An arginine stood out from a helical stretch of the target, its positive charge close to a greasy methionine and a pair of acidic glutamates. This mixed surface belonged to a LysR family transcriptional regulator from Aeromonas, possibly just one domain of it, and the binder facing it was a 122-residue nanobody. All structures and binding effects described here came from computation, not measurement.

Target sequence: MNIARLKNFTEIVKNNFNISATAEKLYTSQPTLSKQMKMLEEELGQALFTRKGKNLAGLTPMGEQVMELARGVVAQVEQIGQLSLGDQLATSGVLRIATTHTMARYKLCRRSLPNSPAATPR

Starting nanobody: QVQLQESGGGLVQAGGSLRLSCAASGNIDIIFLMGWYRQAPGKERELVAGIRIGGRTKYADSVKGRFTISRDNAKNTVYLQMNSLKPEDTAVYYCAVSLYLPSFYDYGSLYWGQGTQVTVSS

Modelled complex:
Amino acid sequence: MNIARLKNFTEIVKNNFNISATAEKLYTSQPTLSKQMKMLEEELGQALFTRKGKNLAGLTPMGEQVMELARGVVAQVEQIGQLSLGDQLATSGVLRIATTHTMARYKLCRRSLPNSPAATPR
Amino acid sequence: QVQLQESGGGLVQAGGSLRLSCAASGNIDIIFLMGWYRQAPGKERELVAGIRIGGRTKYADSVKGRFTISRDNAKNTVYLQMNSLKPEDTAVYYCAVSLYLPSFYDYGSLYWGQGTQVTVSS
Repeated sequence: MNIARLKNFTEIVKNNFNISATAEKLYTSQPTLSKQMKMLEEELGQALFTRKGKNLAGLTPMGEQVMELARGVVAQVEQIGQLSLGDQLATSGVLRIATTHTMARYKLCRRSLPNSPAATPR
Repeated sequence: QVQLQESGGGLVQAGGSLRLSCAASGNIDIIFLMGWYRQAPGKERELVAGIRIGGRTKYADSVKGRFTISRDNAKNTVYLQMNSLKPEDTAVYYCAVSLYLPSFYDYGSLYWGQGTQVTVSS
């Protein structure tokens, strides 16, 4: 599981499923970002996006659950980066170099995110 | 922590159209549910239309085919296009959002707007 791909997944959702616009925001190419999302879906063994032709149209039910958990993962990664870079960086949503070094390999845990399962048990 | 601003209500003749907008602001990361609810005098507040972050929608039976909900995740804004309006659509319309994945019917977990009056004359 790649933390950078989870972050990129959340950015696509925040930007109305527009891969081209999201790629520009992330300083990468649309083909690179699209490949990263395909790899994420393959690793999870399920589709996260609904599609209309080649364009993303929304999220599957699995994609919605992953989005809630991925938000928590990204927030925790940013919090760790804040500890190493100082607390005035707390408002940044962008992964920092220190965060990338530290967090690139850590395994995402479905139950380690304190803010998602407690808020939506219904 | 979340402020909701509705707009687009007013007086319209039966058969007419209105478009409601609701912009969310404040300390917001991600809005998972957005919806429009309405309350006529002497009646309970009811869901009119809802939309999840992934684009999946739900409509009350009384408005299907006439109303269309949409959202812009980049602007944290939800819209309700109301066509073929009937006098029975007269109500105060409320925008509501959730920062989590609860039911559209868990009213206590929603953040609510102040409401906008829609009046449909015959």

Numbering runs sequentially along each chain and follows no antibody scheme. In the starting model, the nanobody's CDR1 loop lay against the target's Lys14, Met67, Glu68 and Arg71. CDR2 reached target Val13, Leu59, Pro61, Glu64 and Met67, CDR3 met mainly Glu64, Glu68 and Arg71, and the framework hydrogen-bonded to Val13, Lys14 and Asn16.

In each round, a script mutated the parent sequence, meaning the best nanobody so far, and the variant was compared with it.

## Round 1: Gly54 and Arg56

The binder was altered by p.Gly54Phe and p.Arg56Leu, and its predicted grip loosened sharply. In the parent's CDR2, Gly54 made a backbone-to-backbone hydrogen bond with target Leu59, while Arg56 rested on target Pro61 and formed a salt bridge with Glu64. The variant had no reliable binding pose. Added bulk, lost charge or both could have been responsible.

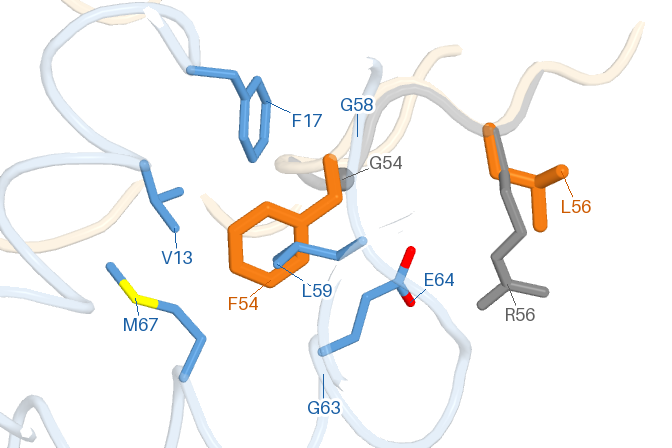
The mutations p.Gly54Phe and p.Arg56Leu are laid onto the parent's pose near target Leu59 and Glu64, with old side chains gray, new ones orange and target residues blue. Throughout, dashed lines are the polar contacts of just the one model drawn; the text follows the consensus of the predictions, so the two can differ.

## Round 2: Leu33, Tyr100 and Leu101

With p.Leu33Ile, p.Tyr100Thr and p.Leu101Arg introduced, the computed verdict was a large improvement, and this became the parent sequence. In CDR3, Tyr100 had leaned on target Ala119, whereas threonine only grazed Glu68. Leu101 had lain against target Glu64 and Glu68, but arginine found no lasting partner. Position 33 in CDR1 had none before or after.

Elsewhere, binder Asp29 gained a salt bridge with target Arg71, and binder Arg52 lost its bridge with Glu64. A positive charge might have suited the acidic patch, but the contacts did not explain so large a gain.

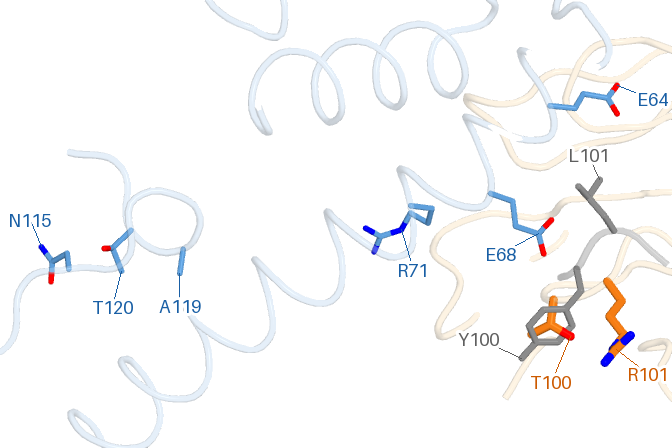
The mutations p.Tyr100Thr and p.Leu101Arg are shown with target Glu64, Glu68 and Ala119.

## Round 3: Arg52 and Arg56

Together, p.Arg52Ala and p.Arg56Tyr appeared to impair predicted binding severely. Both CDR2 arginines had engaged target Glu64, Arg52 by packing and Arg56 through a salt bridge. Their replacements offered the glutamate no opposite charge, which may be why the variant could not be placed with confidence.

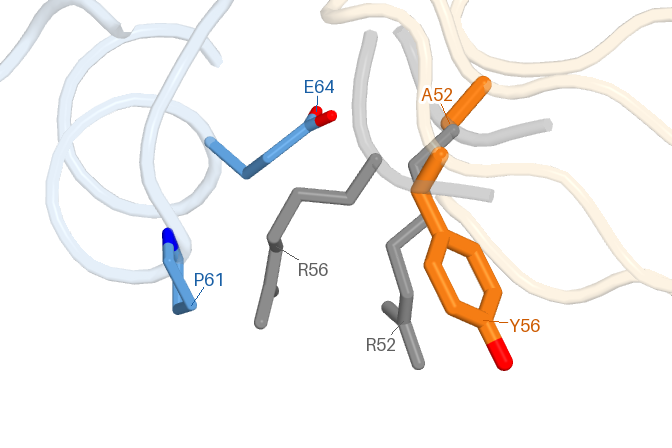
The mutations p.Arg52Ala and p.Arg56Tyr are shown with target Pro61 and Glu64.

## Round 4: Asp29

Carrying p.Asp29Pro, the binder formed a weaker predicted interaction than the parent. The CDR1 aspartate had lain against target Arg71 and paired with its charge, while proline hardly reached it. Losing the salt bridge was the likeliest cause, although proline also restricts a loop's backbone.

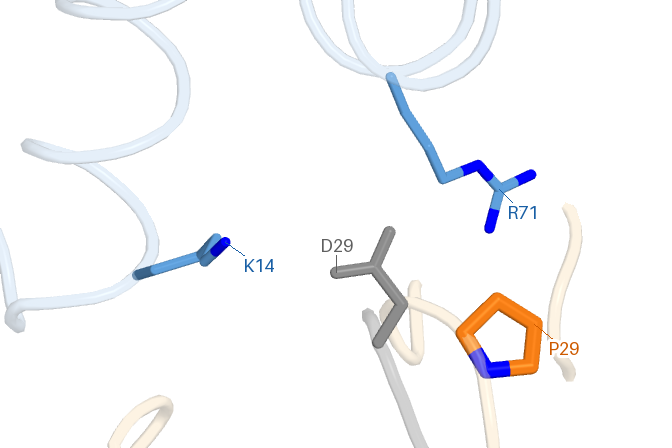
The mutation p.Asp29Pro is shown with target Lys14 and Arg71.

## Round 5: Asp29, Gly54 and Thr100

The binder received p.Asp29Trp, p.Gly54Tyr and p.Thr100His, and its modelled hold became far looser. Large rings replaced both the aspartate paired with target Arg71 and the glycine bonded to Leu59, while Thr100 had only brushed Glu68. No dependable pose emerged to show which change mattered most.

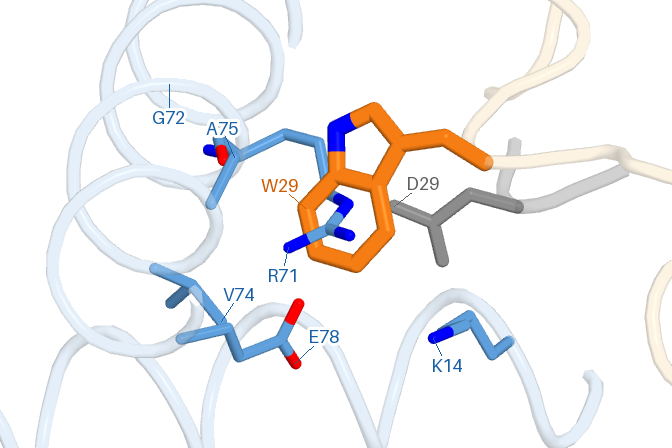
The mutation p.Asp29Trp is laid onto the parent's pose near target Lys14 and Arg71.

## Round 6: Asp29, Phe32 and Arg56

Once p.Asp29Tyr, p.Phe32Lys and p.Arg56Val were in place, the prediction was severe impairment. The binder shifted position and did make new contacts. Tyr29 lay against target Arg71 and hydrogen-bonded to its backbone, Lys32 added a salt bridge to the packing that Phe32 had made on Glu68, and Arg52 bridged to Glu64 again.

However, the salt bridges from binder positions 29 and 56 were gone, with Val56 scarcely meeting target Glu64. The new bonds apparently could not make up for those and the lost Phe32 ring.

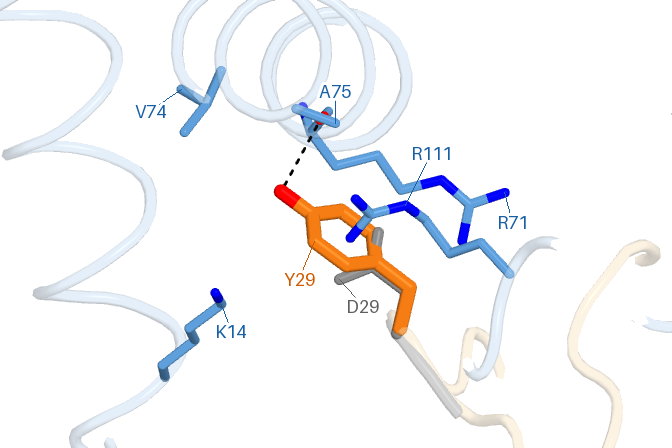
The mutation p.Asp29Tyr is shown near target Lys14 and Arg71, with the parent laid onto the new pose.

## Round 7: Gly54

On its own, p.Gly54Ala appeared to weaken computed binding drastically. One added methyl group left the binder without a credible pose. Glycine lets backbones approach closely and can bend in ways other residues resist, and the hydrogen bond to target Leu59 probably needed one of those properties. This change alone suggested a sufficient explanation for rounds 1 and 5.

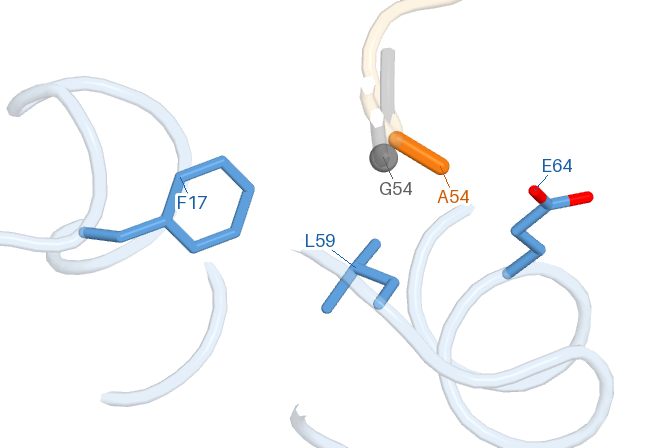
The mutation p.Gly54Ala is shown with target Phe17, Leu59 and Glu64.

## Round 8: Phe32, Arg52 and Gly54

Bearing p.Phe32Val, p.Arg52Tyr and p.Gly54Glu, the binder was predicted to interact far more weakly than the parent, and its placement became uncertain. The mutations shrank the side chain resting on target Glu68, removed an arginine from Glu64 and replaced the glycine at Leu59. Since losing that glycine could suffice, little was learned about the other two.

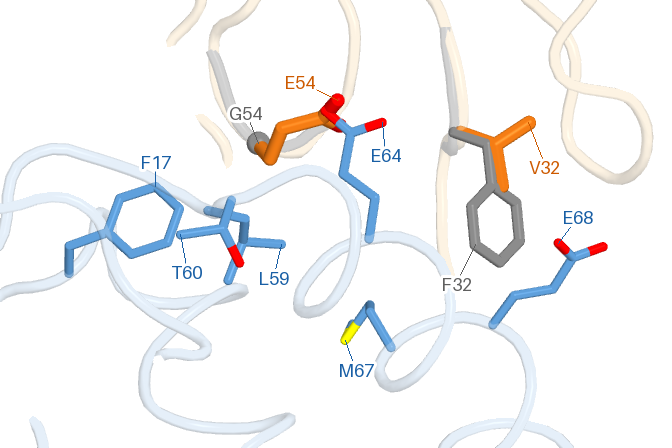
The mutations p.Gly54Glu and p.Phe32Val are laid onto the parent's pose near target Leu59, Glu64 and Glu68.

## Round 9: Ile30

The binder was changed by p.Ile30Phe, which tightened its predicted grip and was carried forward. In CDR1, isoleucine had nestled against target Lys14, Met67 and Arg71. Phenylalanine kept those contacts and also reached Thr10. Lysine and arginine have long hydrocarbon stems beneath their charged tips, so with methionine they can line a greasy hollow, which the ring seemed to fill more fully.

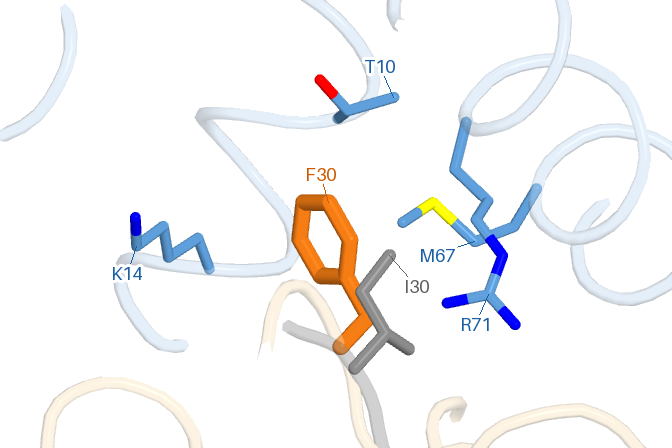
The mutation p.Ile30Phe is shown with target Thr10, Lys14, Met67 and Arg71.

## Round 10: Phe30 and Gly54

With p.Phe30Trp and p.Gly54Tyr, the modelled verdict was a steep decline, and no trustworthy pose remained. Tryptophan might have crowded the space between target Thr10, Lys14, Met67 and Arg71, but the loss of the glycine bonded to Leu59 masked its effect.

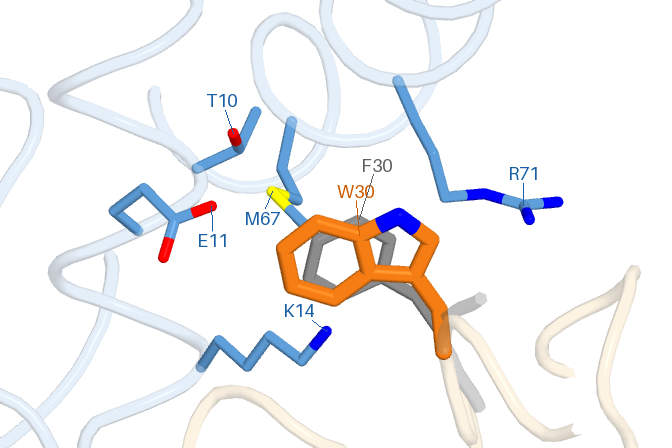
The mutation p.Phe30Trp is shown with target Thr10, Lys14, Met67 and Arg71.

## Round 11: Phe30, Thr100 and Arg101

The combination of p.Phe30Ile, p.Thr100His and p.Arg101Leu appeared to harm predicted binding greatly. The pose moved, and Ile30 lost the contact with target Thr10 while gaining a backbone hydrogen bond to Arg71. His100, like threonine, only skimmed the target. Leu101 settled on target Glu64 and Glu68, where arginine had made no stable contact, and Asp29 bridged to Lys14. Undoing round 9 probably contributed, but the contacts did not account for the whole drop.

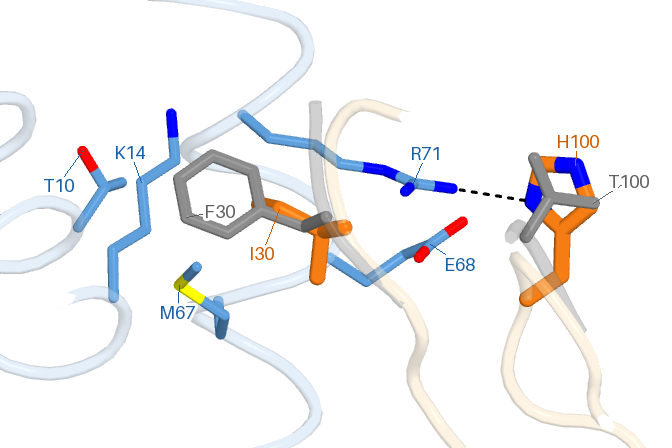
The mutations p.Phe30Ile and p.Thr100His are shown with target Thr10, Met67, Glu68 and Arg71.

## Round 12: Arg52 and Gly54

Carrying p.Arg52Gln and p.Gly54Arg, the binder had a much weaker computed interaction and no convincing pose. Arg52 had lain against target Glu64, and putting a positive charge at position 54 proved no substitute. The backbone contact with target Leu59 seemed to tolerate no side chain, whatever its charge.

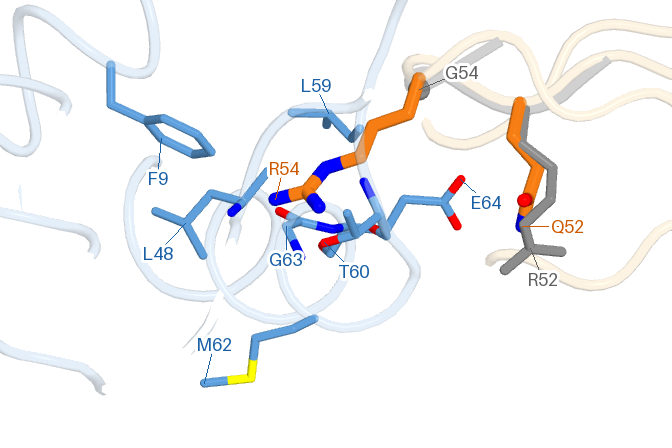
The mutations p.Gly54Arg and p.Arg52Gln are laid onto the parent's pose near target Leu59 and Glu64.

## Round 13: Ile33 and Pro102

The binder took on p.Ile33Leu, restoring the starting residue, and p.Pro102Ser. Its predicted hold tightened, making this the new parent sequence. Neither position touched the target consistently, before or after. Neighbouring Arg101, however, now lay along target Glu64, Gln65 and Glu68, with a backbone hydrogen bond and a salt bridge to Glu68. Removing the rigid proline may have let CDR3 settle, though the two mutations were not tested separately.

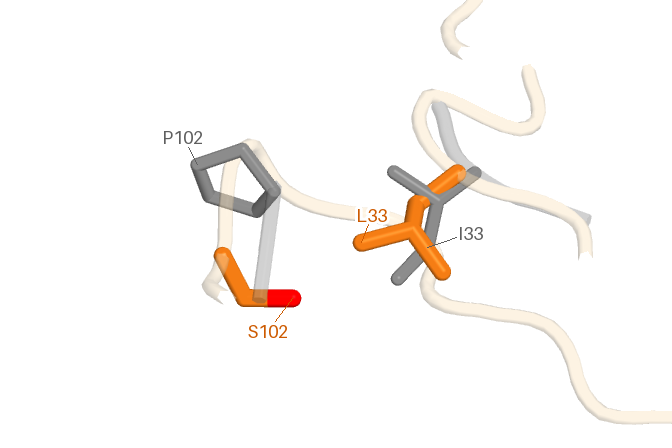
The mutations p.Pro102Ser and p.Ile33Leu are shown, with no target residue close enough to be drawn.

## Round 14: Asp29 and Phe30

When p.Asp29Asn and p.Phe30Tyr were introduced, the computed result was heavy impairment. Tyr30 kept the phenylalanine's packing and added a hydrogen bond to target Thr10. Asn29, similar to aspartate in shape but uncharged, lost the salt bridge and nearly all contact with Arg71. That fitted a need for negative charge, although burying the tyrosine's hydroxyl could also have been costly.

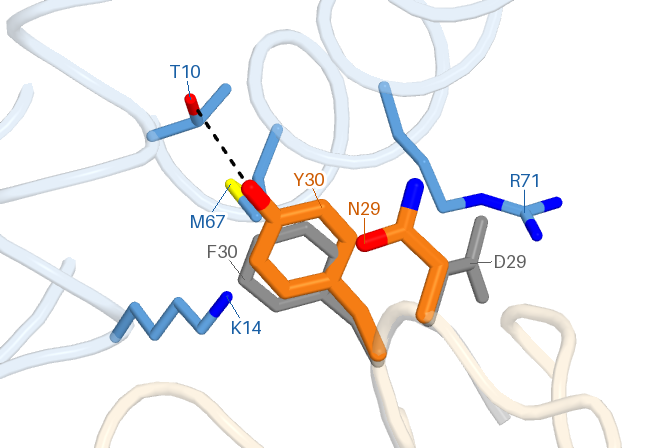
The mutations p.Phe30Tyr and p.Asp29Asn are shown with target Thr10, Lys14, Met67 and Arg71.

## Round 15: Asp29, Thr100 and Arg101

Combining p.Asp29Pro, p.Thr100Arg and p.Arg101Leu appeared to reduce modelled binding. Proline again gave up the salt bridge with target Arg71, and Arg100 remained as peripheral as threonine. Leu101 kept the arginine's packing and backbone hydrogen bond but not its bridge to target Glu68, while Arg52 regained one with Glu64. Given round 4, the proline was the leading suspect.

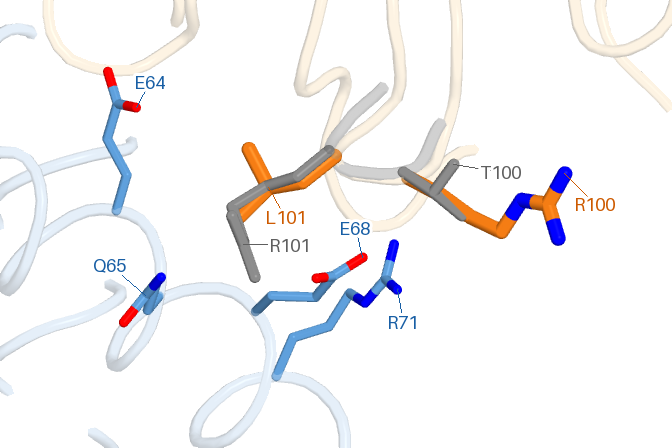
The mutations p.Arg101Leu and p.Thr100Arg are shown with target Glu64, Gln65, Glu68 and Arg71.

## Round 16: Phe30, Ile53 and Arg56

With p.Phe30Trp, p.Ile53Val and p.Arg56Leu, the binder's predicted interaction fell far below the parent's. Trp30 left target Thr10 and Lys14 for Met67, Glu68 and Arg71, and binder Phe32 lost its contacts with those very residues, as though displaced by the larger ring.

In CDR2, Ile53 had pressed on target Val13 and Met67, but the shorter valine only brushed Val13 and Phe17. Leu56 lost touch with the target, and a renewed salt bridge from Arg52 to Glu64 evidently did not offset these losses.

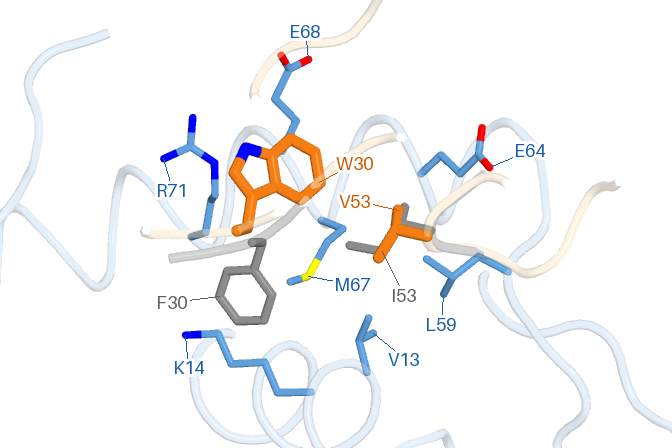
The mutations p.Phe30Trp and p.Ile53Val are shown with target Val13, Lys14, Met67, Glu68 and Arg71.

## Round 17: Arg101, Ser102 and Gly108

The binder was altered by p.Arg101Leu, p.Ser102Gly and p.Gly108Asp. Its predicted grip stayed about the same, and the parent was retained. Positions 102 and 108 made no lasting target contact in either design. Despite a shift in pose, Leu101 preserved the packing on target Glu64, Gln65 and Glu68 and the backbone hydrogen bond. The salt bridge to Glu68 therefore looked dispensable here, perhaps because Arg52 gained one with Glu64.

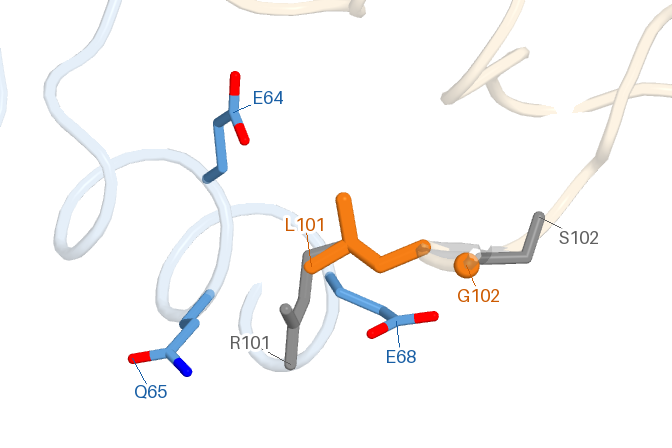
The mutations p.Arg101Leu and p.Ser102Gly are shown with target Glu64, Gln65 and Glu68.

## Round 18: Arg52, Arg56 and Leu99

After p.Arg52Gln, p.Arg56Ile and p.Leu99Phe, the predicted verdict was a large loss. Gln52 still lay against target Glu64, and Phe99 in CDR3 kept the leucine's backbone hydrogen bond to Arg71. The clearest change was at Ile56, which lost the salt bridge and only grazed Glu64. Leaving that glutamate without either CDR2 arginine was the most plausible cause.

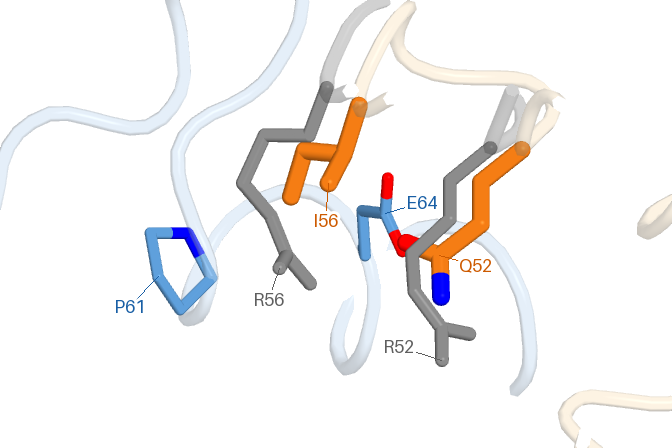
The mutations p.Arg52Gln and p.Arg56Ile are shown with target Pro61 and Glu64.

## The design and its interface

The best design came from round 13 and carried p.Ile30Phe, p.Tyr100Thr, p.Leu101Arg and p.Pro102Ser. It was predicted to bind far better than the starting nanobody, with a confidently modelled interface.

Final nanobody: QVQLQESGGGLVQAGGSLRLSCAASGNIDFIFLMGWYRQAPGKERELVAGIRIGGRTKYADSVKGRFTISRDNAKNTVYLQMNSLKPEDTAVYYCAVSLTRSSFYDYGSLYWGQGTQVTVSS

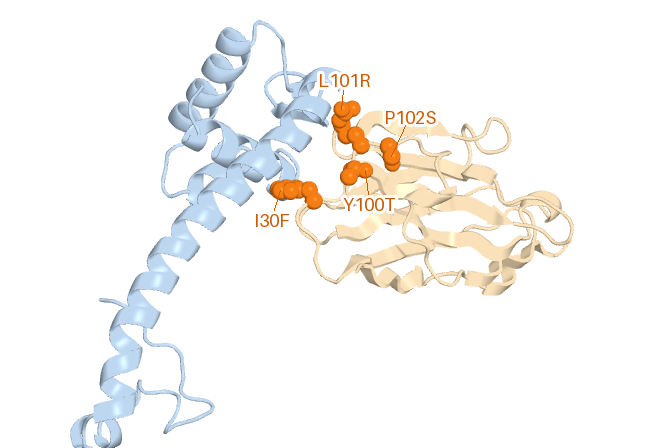
The whole final complex is shown with the target pale blue, the binder pale orange and the side chains that differ from the start as orange spheres.

The predictions favored glycine at binder position 54, against the backbone of target Leu59, where even alanine was not tolerated. They favored phenylalanine at position 30, between target Thr10, Lys14, Met67 and Arg71. Binder Phe32 and Ile53 completed the nonpolar cover around target Met67, though neither was mutated alone.

Around that core, the models preferred opposite charges: binder Asp29 facing target Arg71, and Arg56 facing Glu64 with Arg52 alongside. Every variant lacking one of these fared worse, although the arginines were only changed together with other residues. Binder position 101 appeared to need a side chain that could lie along target Glu64, Gln65 and Glu68, whether arginine or leucine, possibly helped by having no proline next to it. Hydrogen bonds from the backbone at binder position 99 and from framework Asp72, Asn73 and Ala74 also held the final pose, but their importance went untested.

The predictions argued against any side chain at binder position 54, an oversized ring at 30, and uncharged residues at 29 or 56, even when new contacts formed in exchange.